# Recognizing an arginine-rich surface of SdhE

A surface that mixes charges with exposed hydrophobic groups poses a double problem: a binder must cover the nonpolar parts while replacing the water around every polar group it buries. An antibody Fv faced this problem on the FAD assembly factor SdhE from Neisseriales.

Target sequence: MTSYDPIELKRIRWRSRRGLLELDLVLEKFFAGPFDQLAPAEIEAYRRVLDLPDTDFLDIVNGKADLEDPEEMAIIAILRSL

Starting Fv: VH: QVQLQESGPGLVKPSETLSLTCTVSGFSITEYLKHWVRQAPGKGLEWLGVIYYSGATEYNTPFTSRLTISVDTSKNQFSLKLSSVTAADTAVYYCARSDHRYLDHWGQGTLVTVSS VL: EIVLTQSPDFQSVTPKEKVTITCRASQSVSSYLHWYQQKPDQSPKLLIKHASTLQSGIPSRFSGSGSGTDFTLTINSLEAEDAATYYCQQELGPEYTFGQGTKLEIK

Folding the sequences together gives this model.
């Protein structure tokens, strides 16, 4: 299986620190273990989730709204559990 | 009322360590990303690095071996140390914060000259 | 590394004219591109965030557009106080980079 691009992994980590404290605390827990368990397709779904505006992202993580894409929602389920 | 202010020596000898402090007011140092940016005389802006809420740092690649950014939460301050300086490190040094990863507030800057 | 190339490097302009400054990225940065103004002997000031969103307190004569690799800062009716150097900056990462700057002078 093709591994995920290392430069894009570095960019994903960079983009996972948003400057919104509540969200960043959840993402810090995500990178403390769960992120390392993701398959490449799951990493790509997370990369797409990172394109959300910060307040939308936080609302979705807090359960106030859902995404339509099942692959992205699988990532959200992990974030909600943290 | 957000303010950032750089302080430190304006003259540093070659091979020594440049050391600056940014004192902030109007926000808690623990709630924003904190950056250092510099500008050589007559030149453009160069991002040096950032320190996150956790104390983790990211440094611009040319500086990874020489740069240390740290935080003193009790004084609401963060700091820059740049080791083994040369004349190429002469610049105005700015501290800045980011909200949503754009640099929304900057200090006034302090000129540091590296000269023997 | 994402290189940002601004054009022009320097422009001498007349008040009330429309001024356009461009920023070209070496790869797509989506809309993660910001504009700063730096007046002589002052620190940079955020003008535009996310390509087109005006920062609070910035006059409406400033606007930004673009996505991907090509971005534009426009000053619709230049005022004398707009004499400054303008920088674009990308936030896509994994590091910040700035354009080389565009200096505007008033005739």
């Amino acid at each position: 299986m093709t591994s995920y691009d290392p430069i894009e992994l570095k960019r994903i980590r960079w983009r996972s620190r948003r400057g919104l404290l509540e969200l960043d605390l959840v993402l810090e827990k995500f990178f403390a273990g769960p992120f390392d368990q993701l398959a490449p397709a799951e990493i790509e779904a997370y990369r797409r989730v990172l394109d959300l505006p910060d307040t939308d992202f936080l609302d979705i993580v807090n359960g106030k709204a859902d995404l339509e894409d099942p692959e992205e929602m699988a990532i959200i389920a992990i974030l909600r559990s943290l | 009322q957000v303010q950032l202010q750089e302080s430190g020596p304006g003259l540093v000898k070659p091979s020594e360590t440049l050391s600056l402090t940014c004192t902030v007011s109007g926000f808690s140092i623990t709630e924003y990303l904190k950056h250092w940016v510099r500008q050589a005389p007559g030149k453009g802006l160069e991002w040096l690095g950032v320190i996150y809420y956790s104390g983790a740092t990211e440094y611009n690649t040319p500086f990874t071996s020489r740069l240390t950014i740290s935080v003193d939460t009790s004084k609401n301050q963060f700091s820059l140390k740049l080791s083994s300086v040369t004349a190429a490190d002469t610049a105005v040094y700015y501290c800045a914060r980011s909200d949503h990863r754009y640099l929304d507030h900057w200090g006034q800057g302090t000129l540091v000259t590296v000269s023997s | 590394e994402i290189v940002l190339t601004q054009s022009p490097d320097f422009q001498s302009v007349t008040p009330k004219e429309k001024v356009t400054i461009t920023c070209r990225a070496s790869q797509s940065v989506s809309s993660y591109l910001h504009w700063y103004q730096q007046k002589p002997d002052q620190s940079p000031k955020l003008l535009i965030k996310h390509a087109s969103t005006l920062q609070s307190g910035i006059p409406s004569r400033f606007s930004g557009s673009g996505s991907g690799t090509d971005f534009t800062l426009t000053i619709n009716s230049l005022e004398a106080e707009d004499a400054a150097t303008y920088y674009c900056q990308q936030e896509l990462g994994p590091e910040y980079t700035f354009g080389q700057g565009t200096k505007l002078e008033i005739k």

Numbering is sequential along each chain shown. All structures were predicted, and the changes in binding came from a computational model's assessment of them, not from measurement.

The target site ran from a helix bearing K10, R11, W14 and R15, through a loop containing R17, R18 and G19, to helical L21, D24 and E28, with L50, D51 and D54 nearby. The light chain mainly faced the first helix, while the heavy chain reached from W14 across the loop and beyond. Each candidate was compared with the baseline, the best design up to that point.

## Around the target's G19 and R15

Heavy-chain D99N, in CDR-H3, left the ranking essentially unchanged and was not kept. Aspartate and asparagine both merely grazed the target's G19, suggesting that the negative charge at this position contributed little.

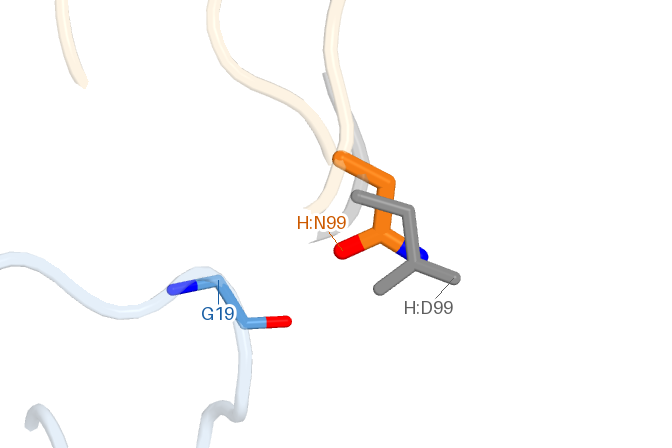
Heavy-chain D99N beside target G19, with the old side chain in gray, the new one in orange and the target in blue. Throughout, dashed lines are the polar contacts of just the one model drawn; the text goes by what most predictions agree on, which may be fewer bonds.

Light-chain Y32F, in CDR-L1, ranked level with the baseline, so tyrosine stayed. It had packed against the target's R15 and hydrogen-bonded to it, whereas phenylalanine only brushed R15 and D51. New contacts may have compensated: light-chain Q27 bonded to target R11, and light-chain L92 settled against R15.

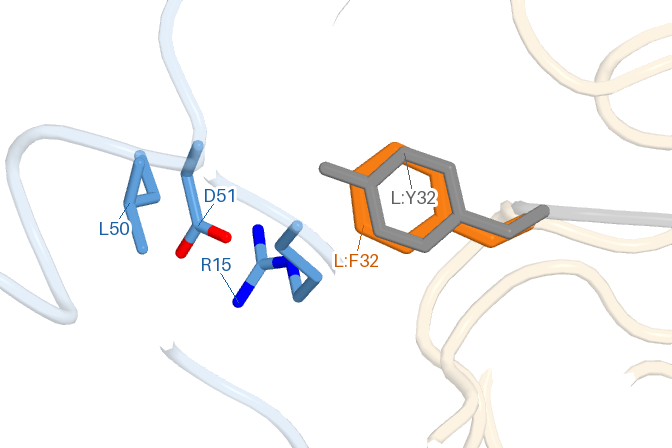
Light-chain Y32F with target R15, L50 and D51.

The CDR-H2 mutation heavy-chain Y53H was predicted to bind more tightly and entered the baseline. Histidine preserved tyrosine's packing against the target's L21 and D24 and its hydrogen bond to D24, but gave up a bond to the G19 backbone. With no contact gained, the reason for the improvement was unclear.

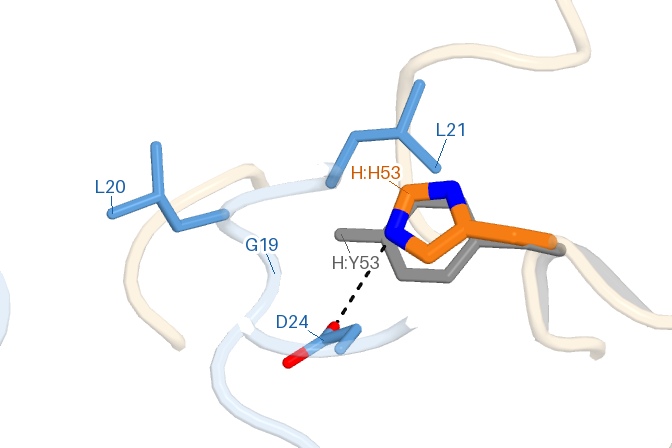
Heavy-chain Y53H among target G19, L20, L21 and D24.

A candidate pairing light-chain Y32Q with E95V, in CDR-L3, ranked lower and was dropped. Glutamine only skimmed the target's R15, where tyrosine had packed, and position 95 remained at the fringe of target W14. Despite gains elsewhere, light-chain E91 lost its salt bridge and backbone hydrogen bond to R15. A looser hold on that arginine was a plausible cause, though neither mutation could be blamed alone.

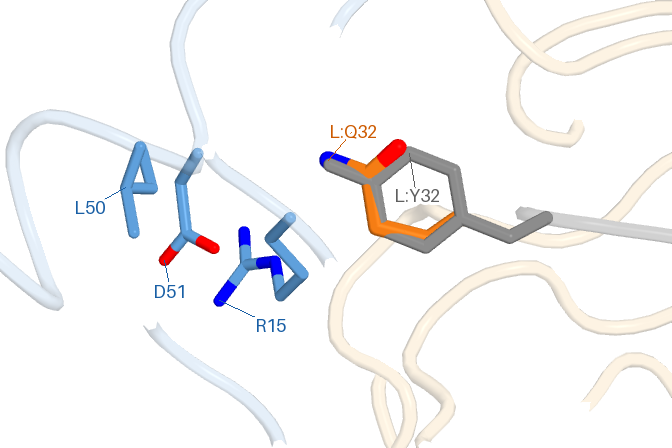
Light-chain Y32Q with target R15, L50 and D51.

## The central loop and its surroundings

With heavy-chain R101F in CDR-H3, predicted binding was far weaker. Arginine had lain against the target's W14 and R17 and hydrogen-bonded to their backbone, which a phenyl ring cannot do. The candidate could not be placed reliably on the target, so the loss of those bonds was only an inferred explanation. Arginine was retained.

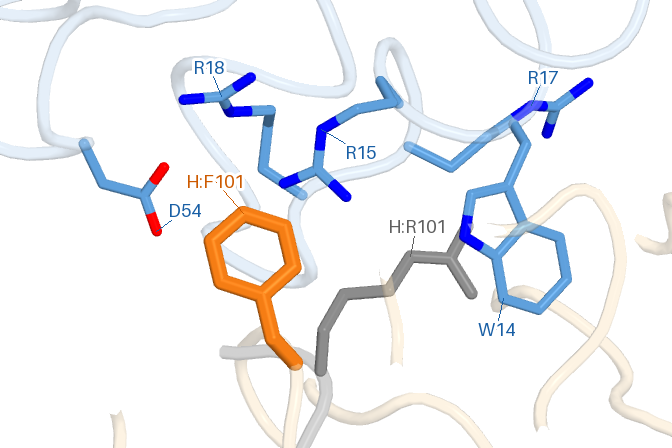
Heavy-chain R101F laid onto the earlier design's pose, with target W14, R15, R17, R18 and D54.

Heavy-chain S98Q, in the same CDR, ranked higher and was carried forward. Serine had made no lasting contact, while the longer glutamine just reached the target's R17, R18 and G19. Heavy-chain R101 moved its packing from R17 to R18, and light-chain Q27 bonded to target R11, although heavy-chain H100 lost its bond to target D54. The benefit may have come from a better overall fit around the loop.

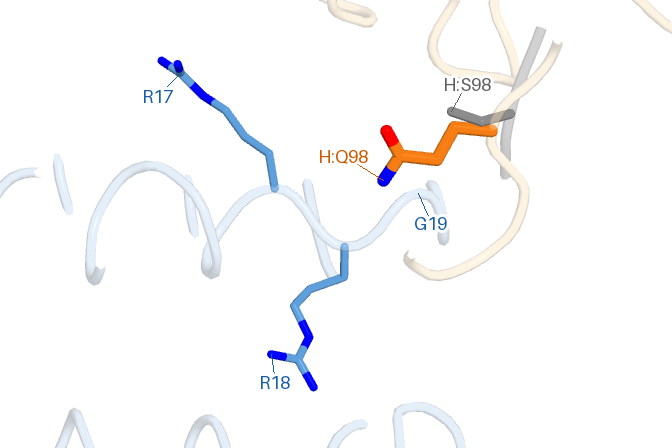
Heavy-chain S98Q beside target R17, R18 and G19.

Combining heavy-chain Y52H, in CDR-H2, with the reversion Q98S ranked far lower, and the baseline stood. Histidine kept tyrosine's packing against target R17 and added hydrogen bonds to D24 and the R18 backbone, while serine lost touch with the loop. The pose also shifted, ending the packing of heavy-chain W47 against target W14 and of heavy-chain H53 against L21 and D24. The new bonds apparently could not repay these losses.

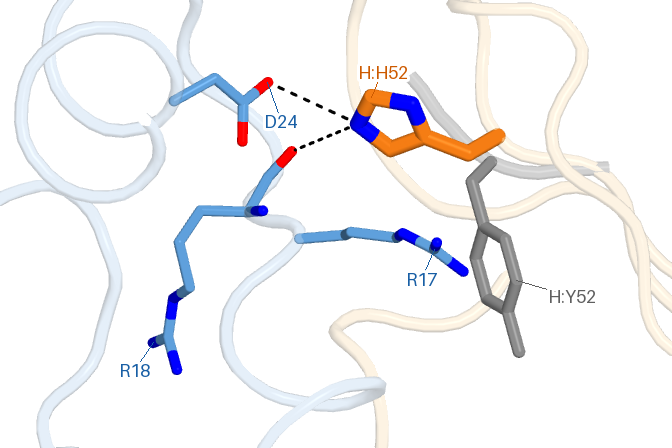
Heavy-chain Y52H with target R17, R18 and D24, the old binder laid onto the new pose.

Light-chain S31T made no appreciable difference to predicted binding and was not adopted. Neither side chain at this CDR-L1 position engaged the target steadily, so the added methyl group presumably had nothing to act on.

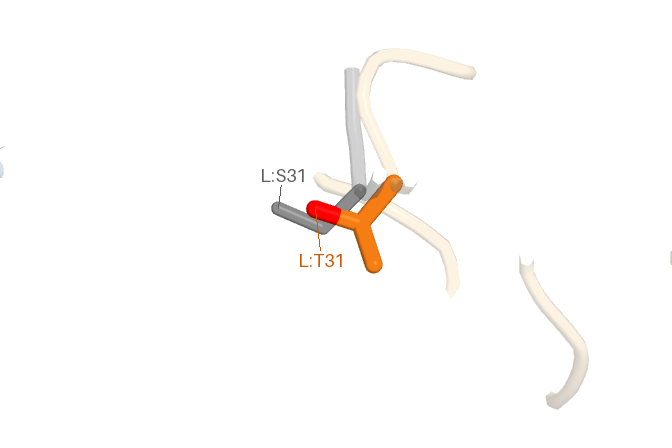
Light-chain S31T, with no target residue near enough to be drawn.

Together, heavy-chain Y52F and light-chain Y96W, in CDR-L3, gave a candidate predicted to bind more weakly. Like the tyrosines they replaced, phenylalanine rested on target R17 and tryptophan on target W14. Heavy-chain V50 gained contact with W14, and light-chain P94 lost contact with target I7. These small changes did not explain the decline, and both tyrosines stayed.

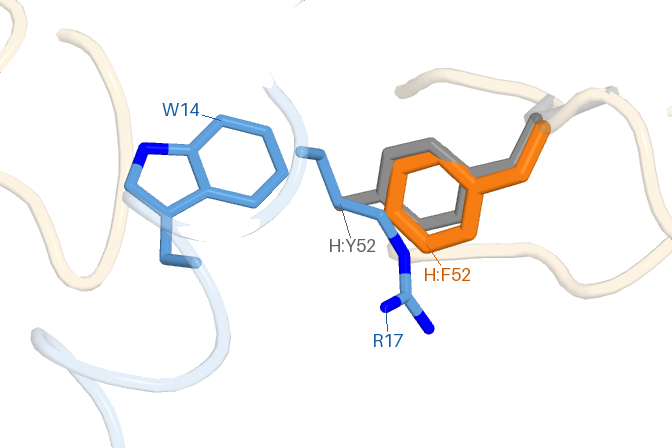
Heavy-chain Y52F with target W14 and R17.

## The helices on either side of the loop

Heavy-chain E31Y with light-chain L92D ranked far below the baseline and was discarded. The CDR-H1 glutamate had packed against the target's L21, and the CDR-L3 leucine against R11. An aspartate near arginine might look attractive, but it offers less nonpolar surface and is costly to strip of water. With no dependable model of the complex, that cost could not be separated from the effect of the bulkier tyrosine.

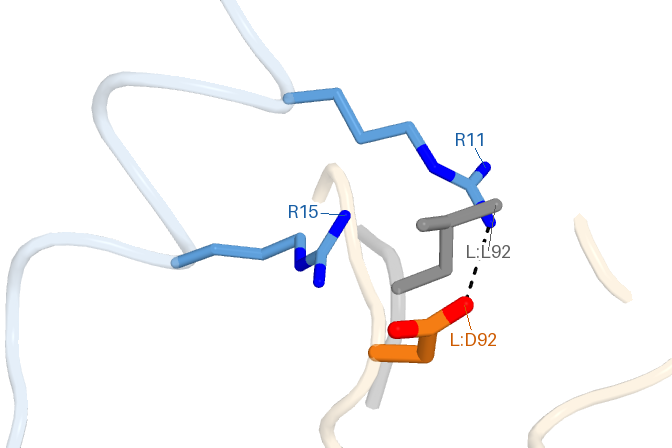
Light-chain L92D with target R11 and R15.

Light-chain G93R was predicted to bind far more weakly, so glycine remained. Its backbone had hydrogen-bonded to the target's R11, whereas the arginine candidate yielded no trustworthy binding geometry. A large cation could have repelled the basic helix, or CDR-L3 may have needed glycine's conformational freedom.

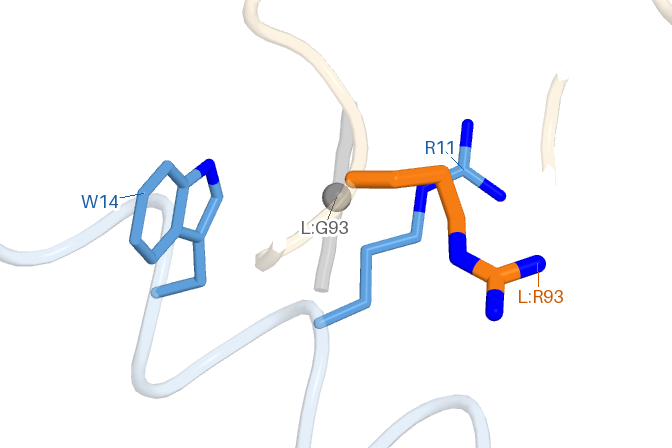
Light-chain G93R with target R11 and W14.

The reversion heavy-chain H53Y ranked about the same as the baseline, which kept histidine. Both rings packed against the target's L21 and D24 and hydrogen-bonded to D24. Histidine's earlier advantage was thus not reproduced with heavy-chain Q98 present, and may have depended on context.

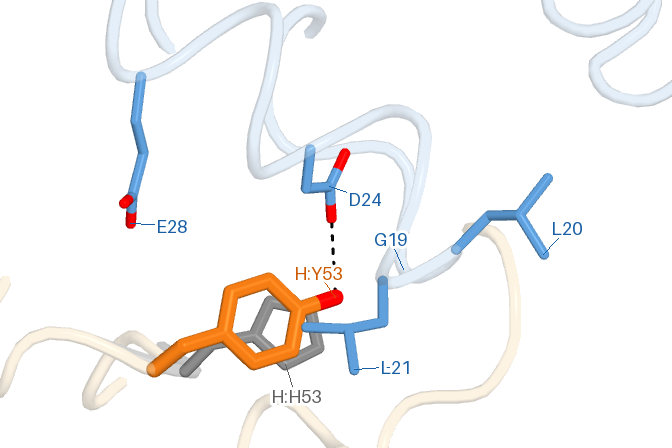
Heavy-chain H53Y among target G19, L20, L21, D24 and E28.

A far lower ranking followed light-chain E91Q, in CDR-L3, and it was rejected. The residue's backbone bond to target W14 survived the loss of charge. Heavy-chain R101, however, abandoned its bonds to the W14 and R17 backbone and formed a salt bridge with target D54. The acid at position 91 may therefore have helped to orient an arginine on the antibody's other chain.

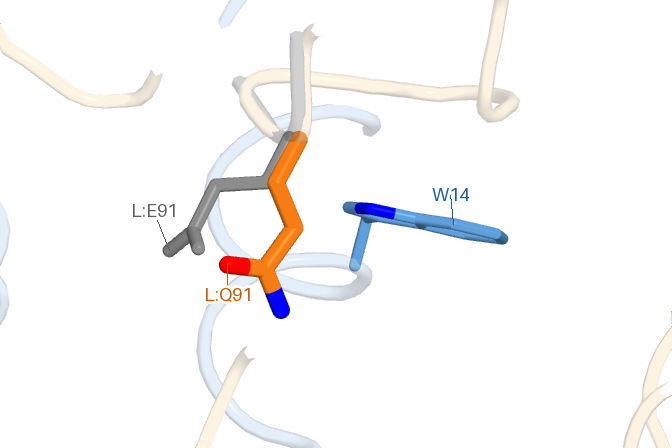
Light-chain E91Q beside target W14.

The candidate carrying heavy-chain L33N, in CDR-H1, and light-chain E91D was predicted to bind far more tightly and became the baseline. Aspartate kept the negative charge and the backbone bond to target W14, and its shorter side chain also hydrogen-bonded to that residue. Asparagine gave up leucine's packing against target R17, lying only loosely by R17, G19 and D24.

Elsewhere, heavy-chain H53 switched from target D24 to E28, the light-chain L92 backbone bonded to target R15, and heavy-chain R101 lost its bond to the W14 backbone. Better polar pairing along the basic helix was a reasonable explanation, but the credit could not be divided between the mutations.

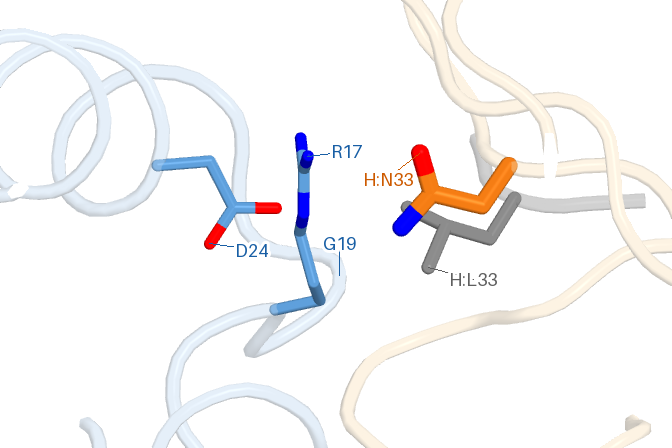
Heavy-chain L33N with target R17, G19 and D24.

## W14 and the neighboring arginines

Light-chain L92H ranked lower and was set aside. Histidine still packed against target R11 and added a hydrogen bond to it, but leucine's backbone bond to R15 disappeared. So did the bonds from light-chain Q27 to R11, the light-chain D91 side chain to W14, and heavy-chain Q98 to the R17 backbone. The local gain seemed to come at the expense of the wider network.

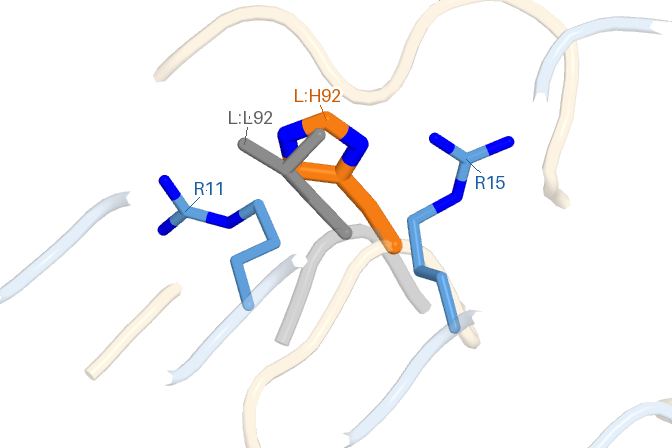
Light-chain L92H with target R11 and R15.

Heavy-chain Y52N combined with light-chain Y32G was predicted to bind much more weakly, and neither was kept. The heavy-chain tyrosine had covered target R17, while the light-chain one had covered R15 and bonded to D51 and the L50 backbone. Neither replacement held any steady contact, and CDR-H3 lost bonds to the backbone of R17 and G19. Aromatic rings offer arginine a broad surface to rest on, and removing both probably loosened the interface.

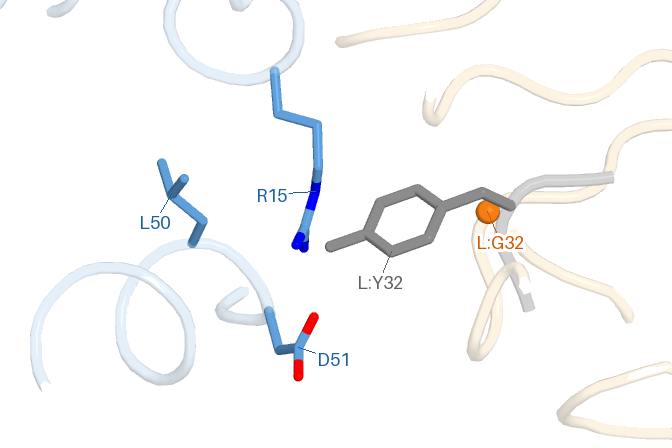
Light-chain Y32G with target R15, L50 and D51.

Light-chain E95Q with Y96A ranked higher, and both mutations joined the baseline. Position 95 remained marginal to the target's W14, and alanine packed against W14 as tyrosine had. The contacts revealed neither the cause of the gain nor which mutation supplied it, although a large ring at position 96 appeared dispensable.

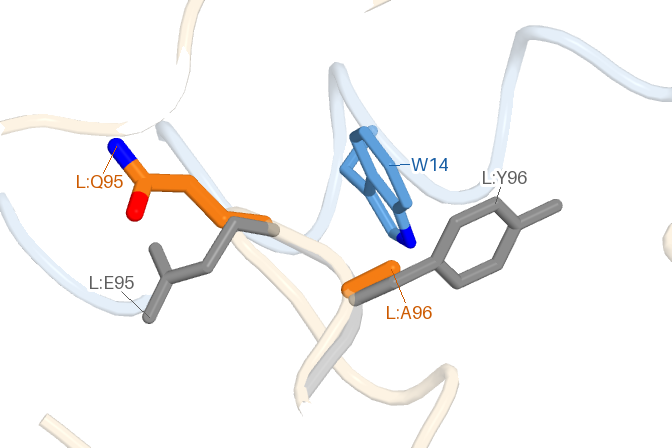
Light-chain Y96A and E95Q beside target W14.

With heavy-chain Q98Y, the candidate ranked far lower, so glutamine stayed. Its hydrogen bond to the target's R17 backbone gave way to tyrosine packing against R18. Heavy-chain H100 and R101 exchanged their bonds to G19 and R17 for backbone bonds to R18, and R101 came close to that arginine's positive charge. The bulky ring had probably pushed CDR-H3 into a less favorable alignment with the loop.

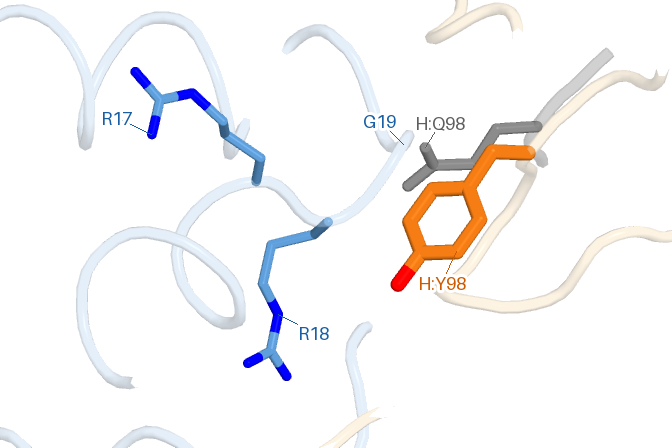
Heavy-chain Q98Y beside target R17, R18 and G19.

## The interface as a whole

The best design carried heavy-chain L33N, Y53H and S98Q with light-chain E91D, E95Q and Y96A. It ranked far higher than the start, and its interface was predicted with confidence.

Its sequence: VH: QVQLQESGPGLVKPSETLSLTCTVSGFSITEYNKHWVRQAPGKGLEWLGVIYHSGATEYNTPFTSRLTISVDTSKNQFSLKLSSVTAADTAVYYCARQDHRYLDHWGQGTLVTVSS VL: EIVLTQSPDFQSVTPKEKVTITCRASQSVSSYLHWYQQKPDQSPKLLIKHASTLQSGIPSRFSGSGSGTDFTLTINSLEAEDAATYYCQQDLGPQATFGQGTKLEIK

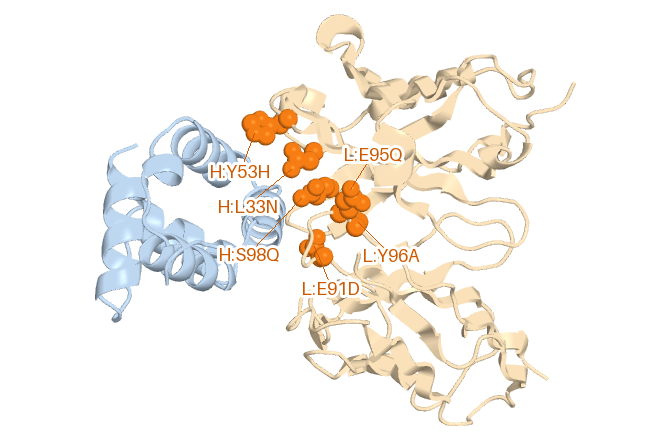
The whole final complex, with the target in pale blue, the binder in pale orange and the side chains that differ from the start as orange spheres.

At the target's central loop, the predictions favored polar side chains able to reach the backbone. Heavy-chain Q98 and R101 bonded to R17 in this way, supported by a main-chain bond between heavy-chain H100 and G19. Aromatic replacements at positions 98 and 101 fared badly. Rings were favored against the arginine side chains, with heavy-chain Y52 on R17 and light-chain Y32 on R15, although phenylalanine was tolerated at the latter position. Beside target L21, heavy-chain position 53 suited a hydrogen-bonding ring, with histidine matching or exceeding tyrosine.

Along the basic helix, the predictions favored an acid at light-chain position 91, aspartate in the best design, followed by leucine, glycine and proline against the target's K10, R11 and R15. Target W14 was covered by heavy-chain W47 from the framework and by light-chain position 96, where alanine sufficed. The models argued against neutralizing light-chain position 91, placing arginine at 93, removing the rings over R15 and R17 together, or adding a hydrogen bond at the expense of the contacts around it.